# Substitutions in a minibinder against a DUF3237 domain-containing protein

The target was a DUF3237 domain-containing protein from a Planctomycetaceae bacterium.

Target sequence: MTTEFRCTGWWEQTGCGRQPMKSLSLQILQTGILGSGQDMVGTFSLAGKLQPDGTVRILKQYHNRHHVLYVGMYDGEGTMSGLWEIGPDHGRWLIHFETMKGTTTSDIQEIIPA

Starting binder sequence: NPEEAKLLKKILKILKKFVKSAAKGLKKLKKKDGGDGSYYNKSKRIIKEVLEDQFEIFNISKKDAKKLMKLLNQ

Predicted starting complex, target first:
């Protein structure tokens, strides 16, 4: 059984502010992640995997355009966060979804490489 | 059972849309990649790996998986 979650999220680049993702939703079954959303770049689809050890890999496919690979960790409380890379560009990302406990967005876990 | 069938149809619809979008993106990248084609090949490999993961996770039939991969390669 999959569950559809309404999500909040953002991505950022060094020197730029956080860019929100809107209309963001995820469907999660076991280790599988599917989803969709939009941001200032465009509308996108998500496909990825959340492994039992907490590692997350999500491919963000802008519709009919390029993709961005999101790599990070799930904190166990409804927040996934980490790093993205596309060519020489990189930055941070975060996606938060409500858990069965009804937990709302808490403090963002900081996963920043040096 | 009918609940599992509904879920599978929804997943296949989402995956088909993902694949169509990715296929069009790859076509544009192939046209623009003036180098040795390595970025196109890497991008295609990443998309294939992600899709194969989804096929395994969602227990997608080999027939449906083959159709989706064919759509990606067009």
């Amino acid at each position: 059984m999959t569950t559809e979650f309404r999500c909040t999220g953002w991505w950022e680049q060094t020197g730029c502010g956080r860019q929100p993702m809107k209309s963001l939703s995820l469907q999660i079954l076991q280790t599988g992640i599917l989803g969709s959303g939009q941001d200032m770049v465009g509308t996108f689809s998500l496909a990825g995997k959340l492994q039992p050890d907490g590692t997350v890999r999500i491919l963000k496919q802008y519709h009919n355009r390029h993709h961005v690979l999101y790599v990070g960790m799930y904190d166990g409380e409804g927040t996934m966060s980490g790093l993205w890379e596309i060519g020489p560009d990189h930055g941070r990302w975060l996606i938060h979804f409500e858990t069965m406990k009804g937990t709302t967005t808490s403090d963002i876990q900081e996963i920043i490489p040096a | 059972n009918p609940e599992e069938a509904k879920l599978l149809k929804k997943i296949l619809k989402i995956l088909k849309k993902f694949v169509k979008s990715a296929a069009k993106g790859l076509k544009k990248l192939k046209k623009k990649d003036g180098g040795d084609g390595s970025y196109y090949n890497k991008s295609k490999r990443i998309i294939k790996e992600v899709l194969e993961d989804q096929f395994e996770i969602f227990n997608i039939s080999k027939k449906d998986a083959k159709k989706l991969m064919k759509l990606l390669n067009q």

All structures here were modelled, and the effects on binding were predicted from them rather than measured.

1. In A22P+F58R, the binder's A22 (helix 1) had touched target Q61, and F58 (helix 2) had rested on target L29, G32 and L34. The predicted effect on binding was strongly detrimental. The mutant could not be placed reliably on the target. Proline may have disrupted the helix, or arginine may have suited the nonpolar patch poorly. The starting design remained the template.

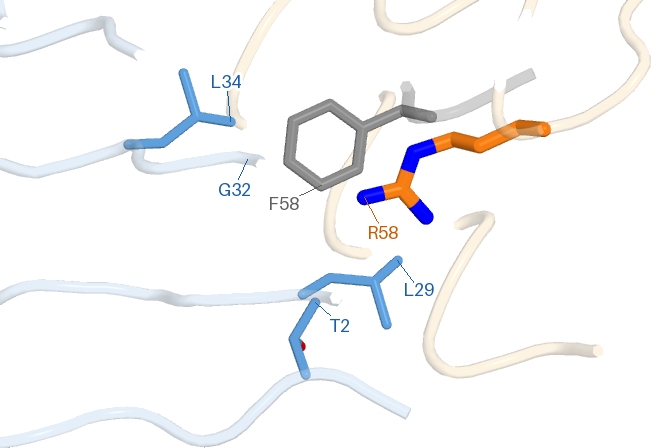
F58R near target L29, G32 and L34, overlaid on the earlier design's pose, with the old side chain gray, the new one orange and target residues blue. Only one of the repeated predictions is pictured each time, with dashes for its possible hydrogen bonds; the text follows the consensus of the predictions, so the two can differ.

2. K24Q+I57H replaced a lysine beside target N64 and an isoleucine against target T31, G32 and K49. Much weaker binding was computed. Q24 still met N64, while H57 hydrogen-bonded to T31 but left K49, and the binder's S21 lost a hydrogen bond to the N64 backbone. The new bond perhaps failed to repay the lost nonpolar contact.

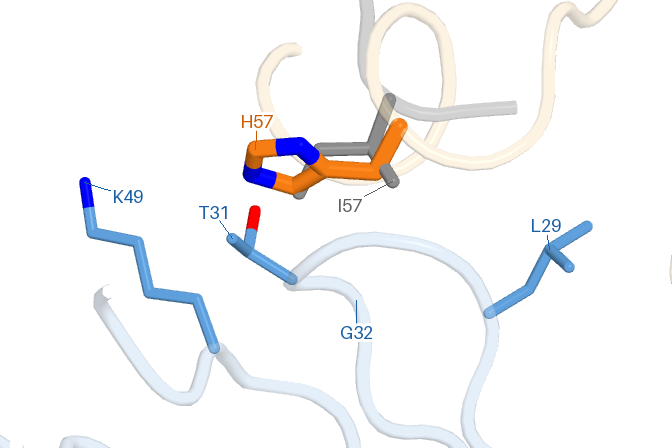
I57H with target T31, G32 and K49.

3. V50L+D53E altered helix 2, where V50 sat on target A47 and L59, and D53 formed a salt bridge with target K49. Predicted affinity was far lower than the template's. L50 kept the same neighbors, while E53 paired with target R57 instead. Both side chains had grown, so crowding or the abandoned K49 bridge could have been responsible.

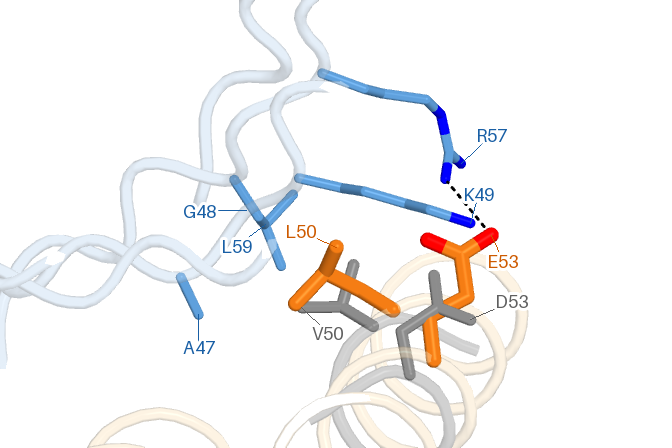
V50L and D53E with target A47, K49, R57 and L59.

4. L7E+I14M changed two helix 1 residues, L7 against target T2 and I14 against target L34. Modelled recognition of the target improved, and this mutant became the template. E7 touched target M1 and hydrogen-bonded to the T2 backbone, while M14 extended across target Q27, L34 and G35. The binder's I11 also reached T2, although S21 lost a bond to target N64. The polar anchor, the longer methionine or both may have helped.

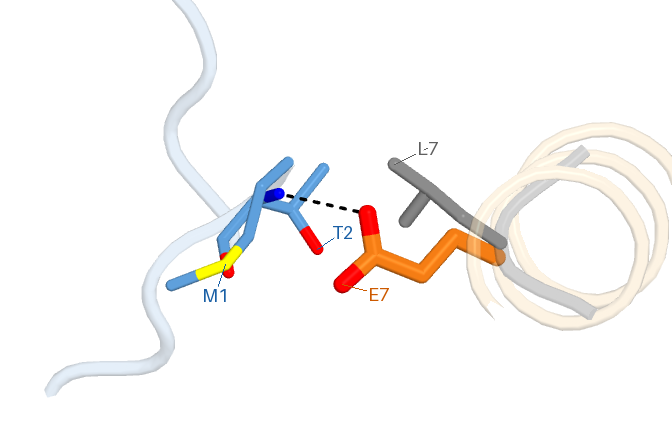
L7E with target M1 and T2.

5. In S21L+I46Y, the serine had touched target H63 and the isoleucine target L59. The computed effect was highly unfavorable. L21 stayed by H63, but Y46 moved to target L69, and the salt bridge between binder K10 and target E4 disappeared. The added bulk may have shifted the helices.

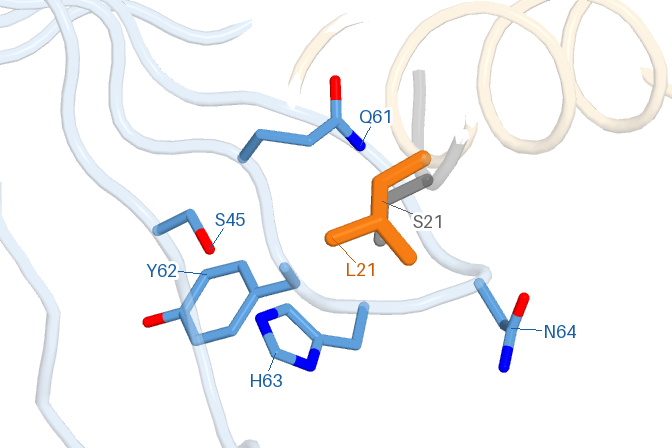
S21L with target Q61, H63 and N64.

6. E7F+I46V replaced the glutamate at target M1 and T2 and shortened the isoleucine on target L59. Binding was predicted to be essentially unaltered, and the template was kept. F7 turned to target L29, and V46 still reached L59. A new nonpolar contact plausibly offset the lost hydrogen bond.

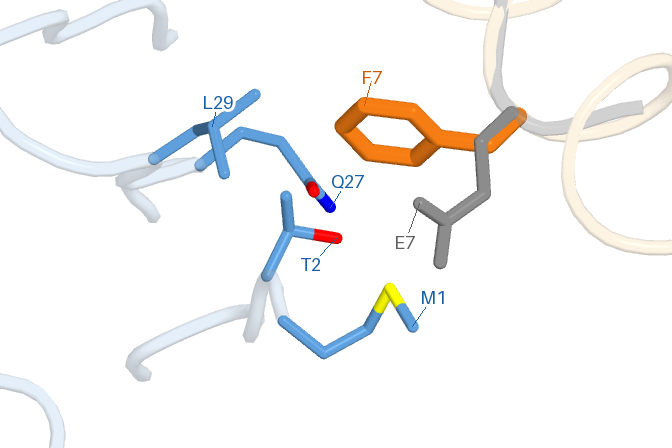
E7F with target M1, T2 and L29.

7. E7R+F18N changed the same glutamate along with F18, which lay across target S45, L46, A47, L59 and Q61. The mutant's expected affinity was much lower. R7 only grazed target T2 and L29, N18 offered just a hydrogen bond to S45, and the K10 salt bridge was lost. Since position 7 had accepted quite different side chains, removing the broad aromatic contact was the likelier cause.

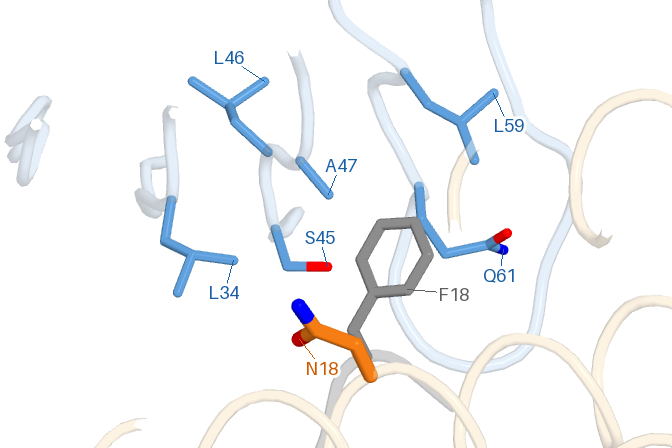
F18N with target S45, L46, A47, L59 and Q61.

8. In Q54Y+F58W, Q54 had touched target L34 and A47 and hydrogen-bonded to the target G48 backbone, while F58 covered target T2, L29, G32 and L34. Predicted recognition was far poorer than in the template. Y54 and W58 added hydrogen bonds to the target backbone at I33 and L29, respectively. However, binder F18 withdrew from target S45 and L46, and the K10 bridge broke, suggesting that the larger rings displaced helix 1.

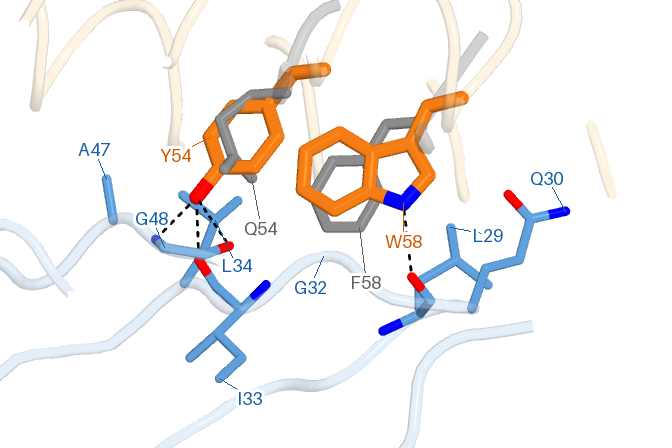
Q54Y and F58W with target L29, I33, L34 and G48.

9. K24Y+E49Y replaced the lysine beside target N64 and a helix 2 glutamate paired with target R57. The modelled effect on binding was detrimental. Y24 stayed against N64, Y49 found no lasting partner, and binder K28 lost its hydrogen bond to the N64 backbone. Losing these polar interactions probably accounted for the decline.

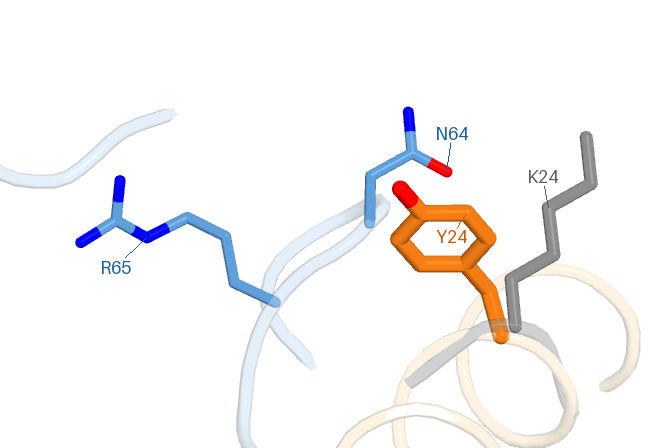
K24Y with target N64 and R65.

10. M14V+F18Y altered the methionine over target Q27, L34 and G35 and the phenylalanine spanning target S45 to A47, L59 and Q61. Computed binding was about the same, so the template stayed. V14 touched only L34, whereas Y18 kept most of the ring's contacts and hydrogen-bonded to the L59 backbone. Retaining the ring may have been enough, or the new bond may have balanced losses that included the K10 bridge.

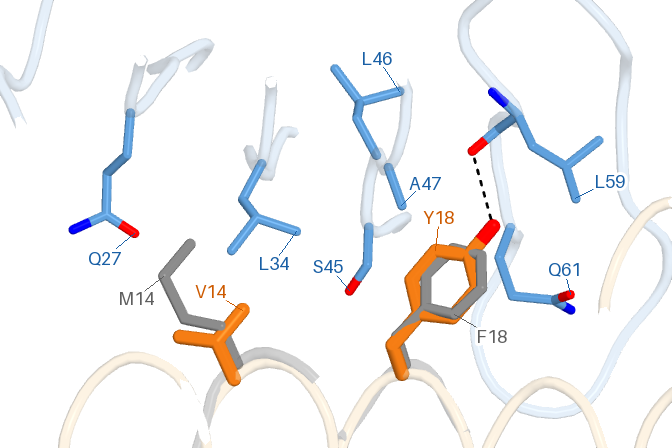
M14V and F18Y with target Q27, L34, S45, L59 and Q61.

11. In I11L+Q54H, I11 had touched target T2, and Q54 had met target L34, A47 and G48. Predicted affinity fell below the template's. L11 kept T2, and H54 kept the glutamine's contacts while adding a bond to the target I33 backbone. However, binder E7 lost target M1 and T2, and binder L15 left L34. As with Y54, an extra hydrogen bond came with a seemingly looser helix 1.

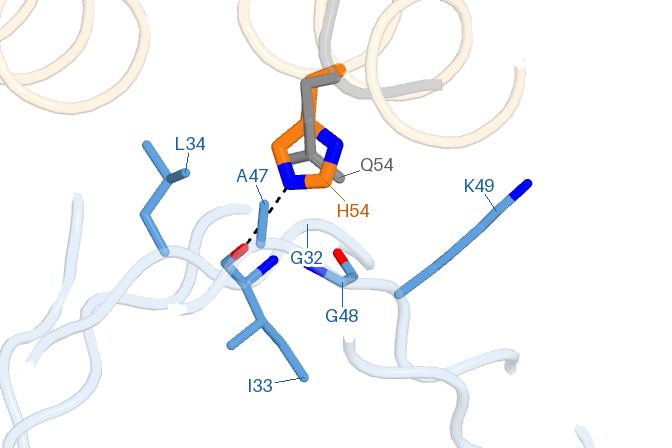
Q54H with target I33, L34, A47 and G48.

12. S21I+V50Y enlarged the serine beside target H63 and the valine on target A47 and L59. Recognition was computed to be much poorer. I21 still touched H63, while Y50 left A47, hydrogen-bonded to target R57 and spread over target I58, L59 and L69. Binder I46 lost L59. Both positions had now fared badly twice when enlarged, which suggested limited room, although neither was changed alone.

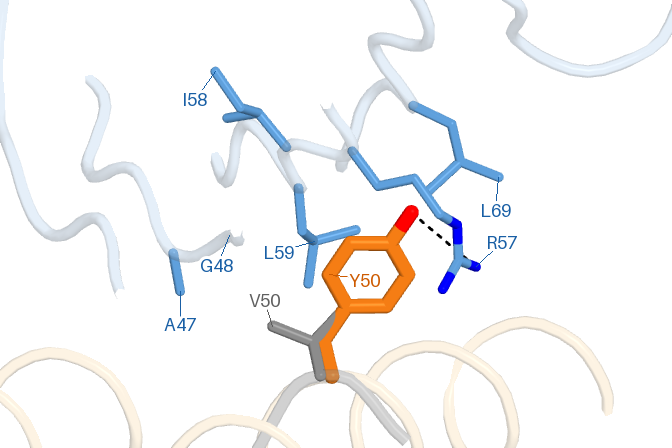
V50Y with target A47, R57, L59 and L69.

13. K17V+I47V replaced a helix 1 lysine that only brushed target S45 and H63, and a helix 2 isoleucine touching target L59 and H67. The predicted effect was favorable, and this mutant became the template. V17 settled against H63, V47 kept L59 but gave up H67, and binder S21 gained target Q61. The compact side chains may together have let the helices sit closer.

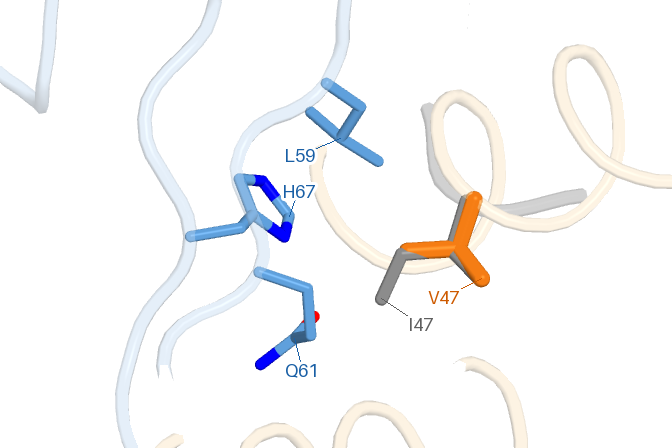
I47V with target L59, Q61 and H67.

14. In K20S+I46Q, K20 had been at the fringe of target N64, and I46 on target L59. Binding was computed to be nearly unchanged, and the template was retained. S20 remained peripheral. Q46 kept L59 and hydrogen-bonded to target H67, while binder I11 lost target L34. Gain and loss perhaps cancelled.

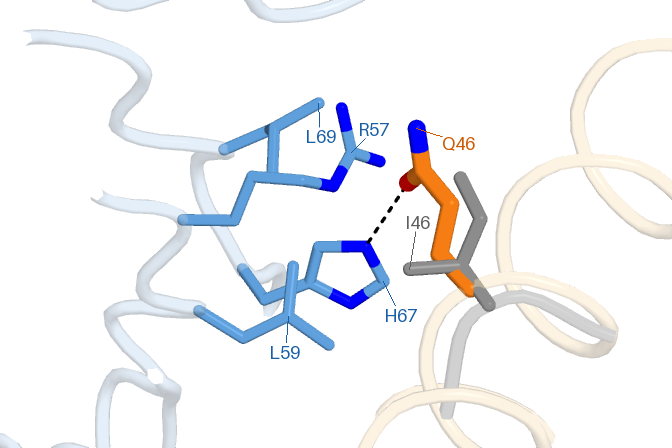
I46Q with target L59 and H67.

15. S43A+I46Q paired the same substitution over target L59 with one at a serine that scarcely reached target H67. Expected affinity was about the same, and the template stood. A43 stayed marginal, Q46 again bonded to H67, and binder E7 lost target M1. Position 46 seemed to tolerate glutamine without clear benefit.

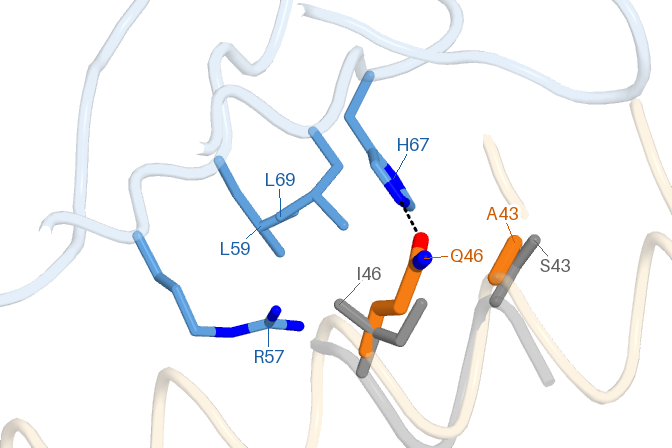
S43A and I46Q with target L59 and H67.

16. In K28Q+Y39K, K28 had hydrogen-bonded to the target N64 backbone, and Y39 had lain against target G87 and bonded to its backbone. Predicted recognition roughly equalled the template's, and neither substitution was kept. Q28 only skimmed target N64 and R65, and K39 had no consistent contact. These loop interactions apparently contributed little, so the lost K28 bond was an unlikely explanation for mutant 9.

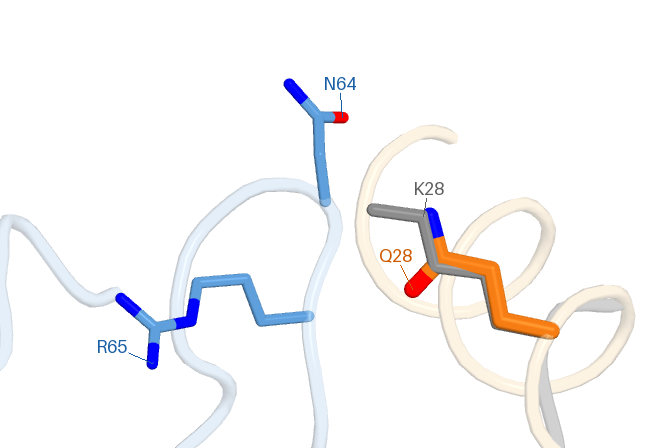
K28Q with target N64 and R65.

The best design was mutant 13, carrying L7E+I14M+K17V+I47V. It had a confidently modelled interface and was predicted to bind better than the starting design.

Final binder sequence: NPEEAKELKKILKMLKVFVKSAAKGLKKLKKKDGGDGSYYNKSKRIVKEVLEDQFEIFNISKKDAKKLMKLLNQ

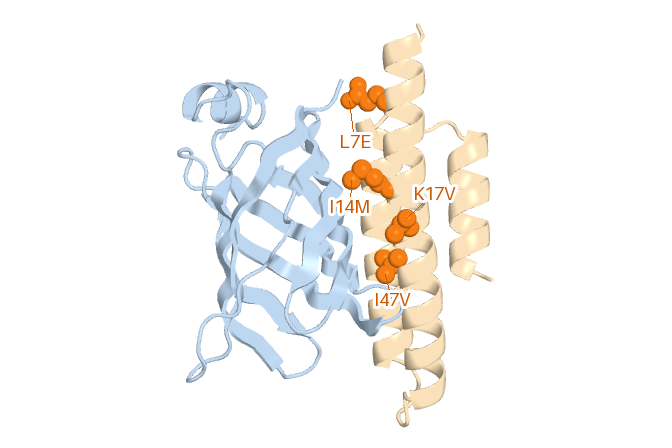
The final complex, with the target pale blue, the binder pale orange and the side chains that differ from the start as orange spheres.

The predictions favored close, largely nonpolar coverage of the target's strands, although paired substitutions left individual contributions uncertain. On the binder, this meant an aromatic ring at 18, phenylalanine or tyrosine, over target S45 to A47 and Q61. It also meant F58 and a hydrophobic residue at 14 around target L34, I57 beside target G32, and compact valines at 47 and 50 on target L59. Near target H63, small side chains were favored, namely V17 and S21.

The polar contacts to keep were binder Q54 with the target G48 backbone, D53 with target K49, and probably E49 with target R57. Position 7 accepted glutamate or phenylalanine, 46 accepted isoleucine, valine or glutamine, and 20, 28, 39 and 43 appeared permissive. The predictions argued against enlarging 21 or 50, putting rings at 54, removing the ring at 18, replacing F58 with arginine or tryptophan, and placing proline within helix 1. Extra hydrogen bonds brought no predicted gain when bulkier side chains disturbed the fit elsewhere.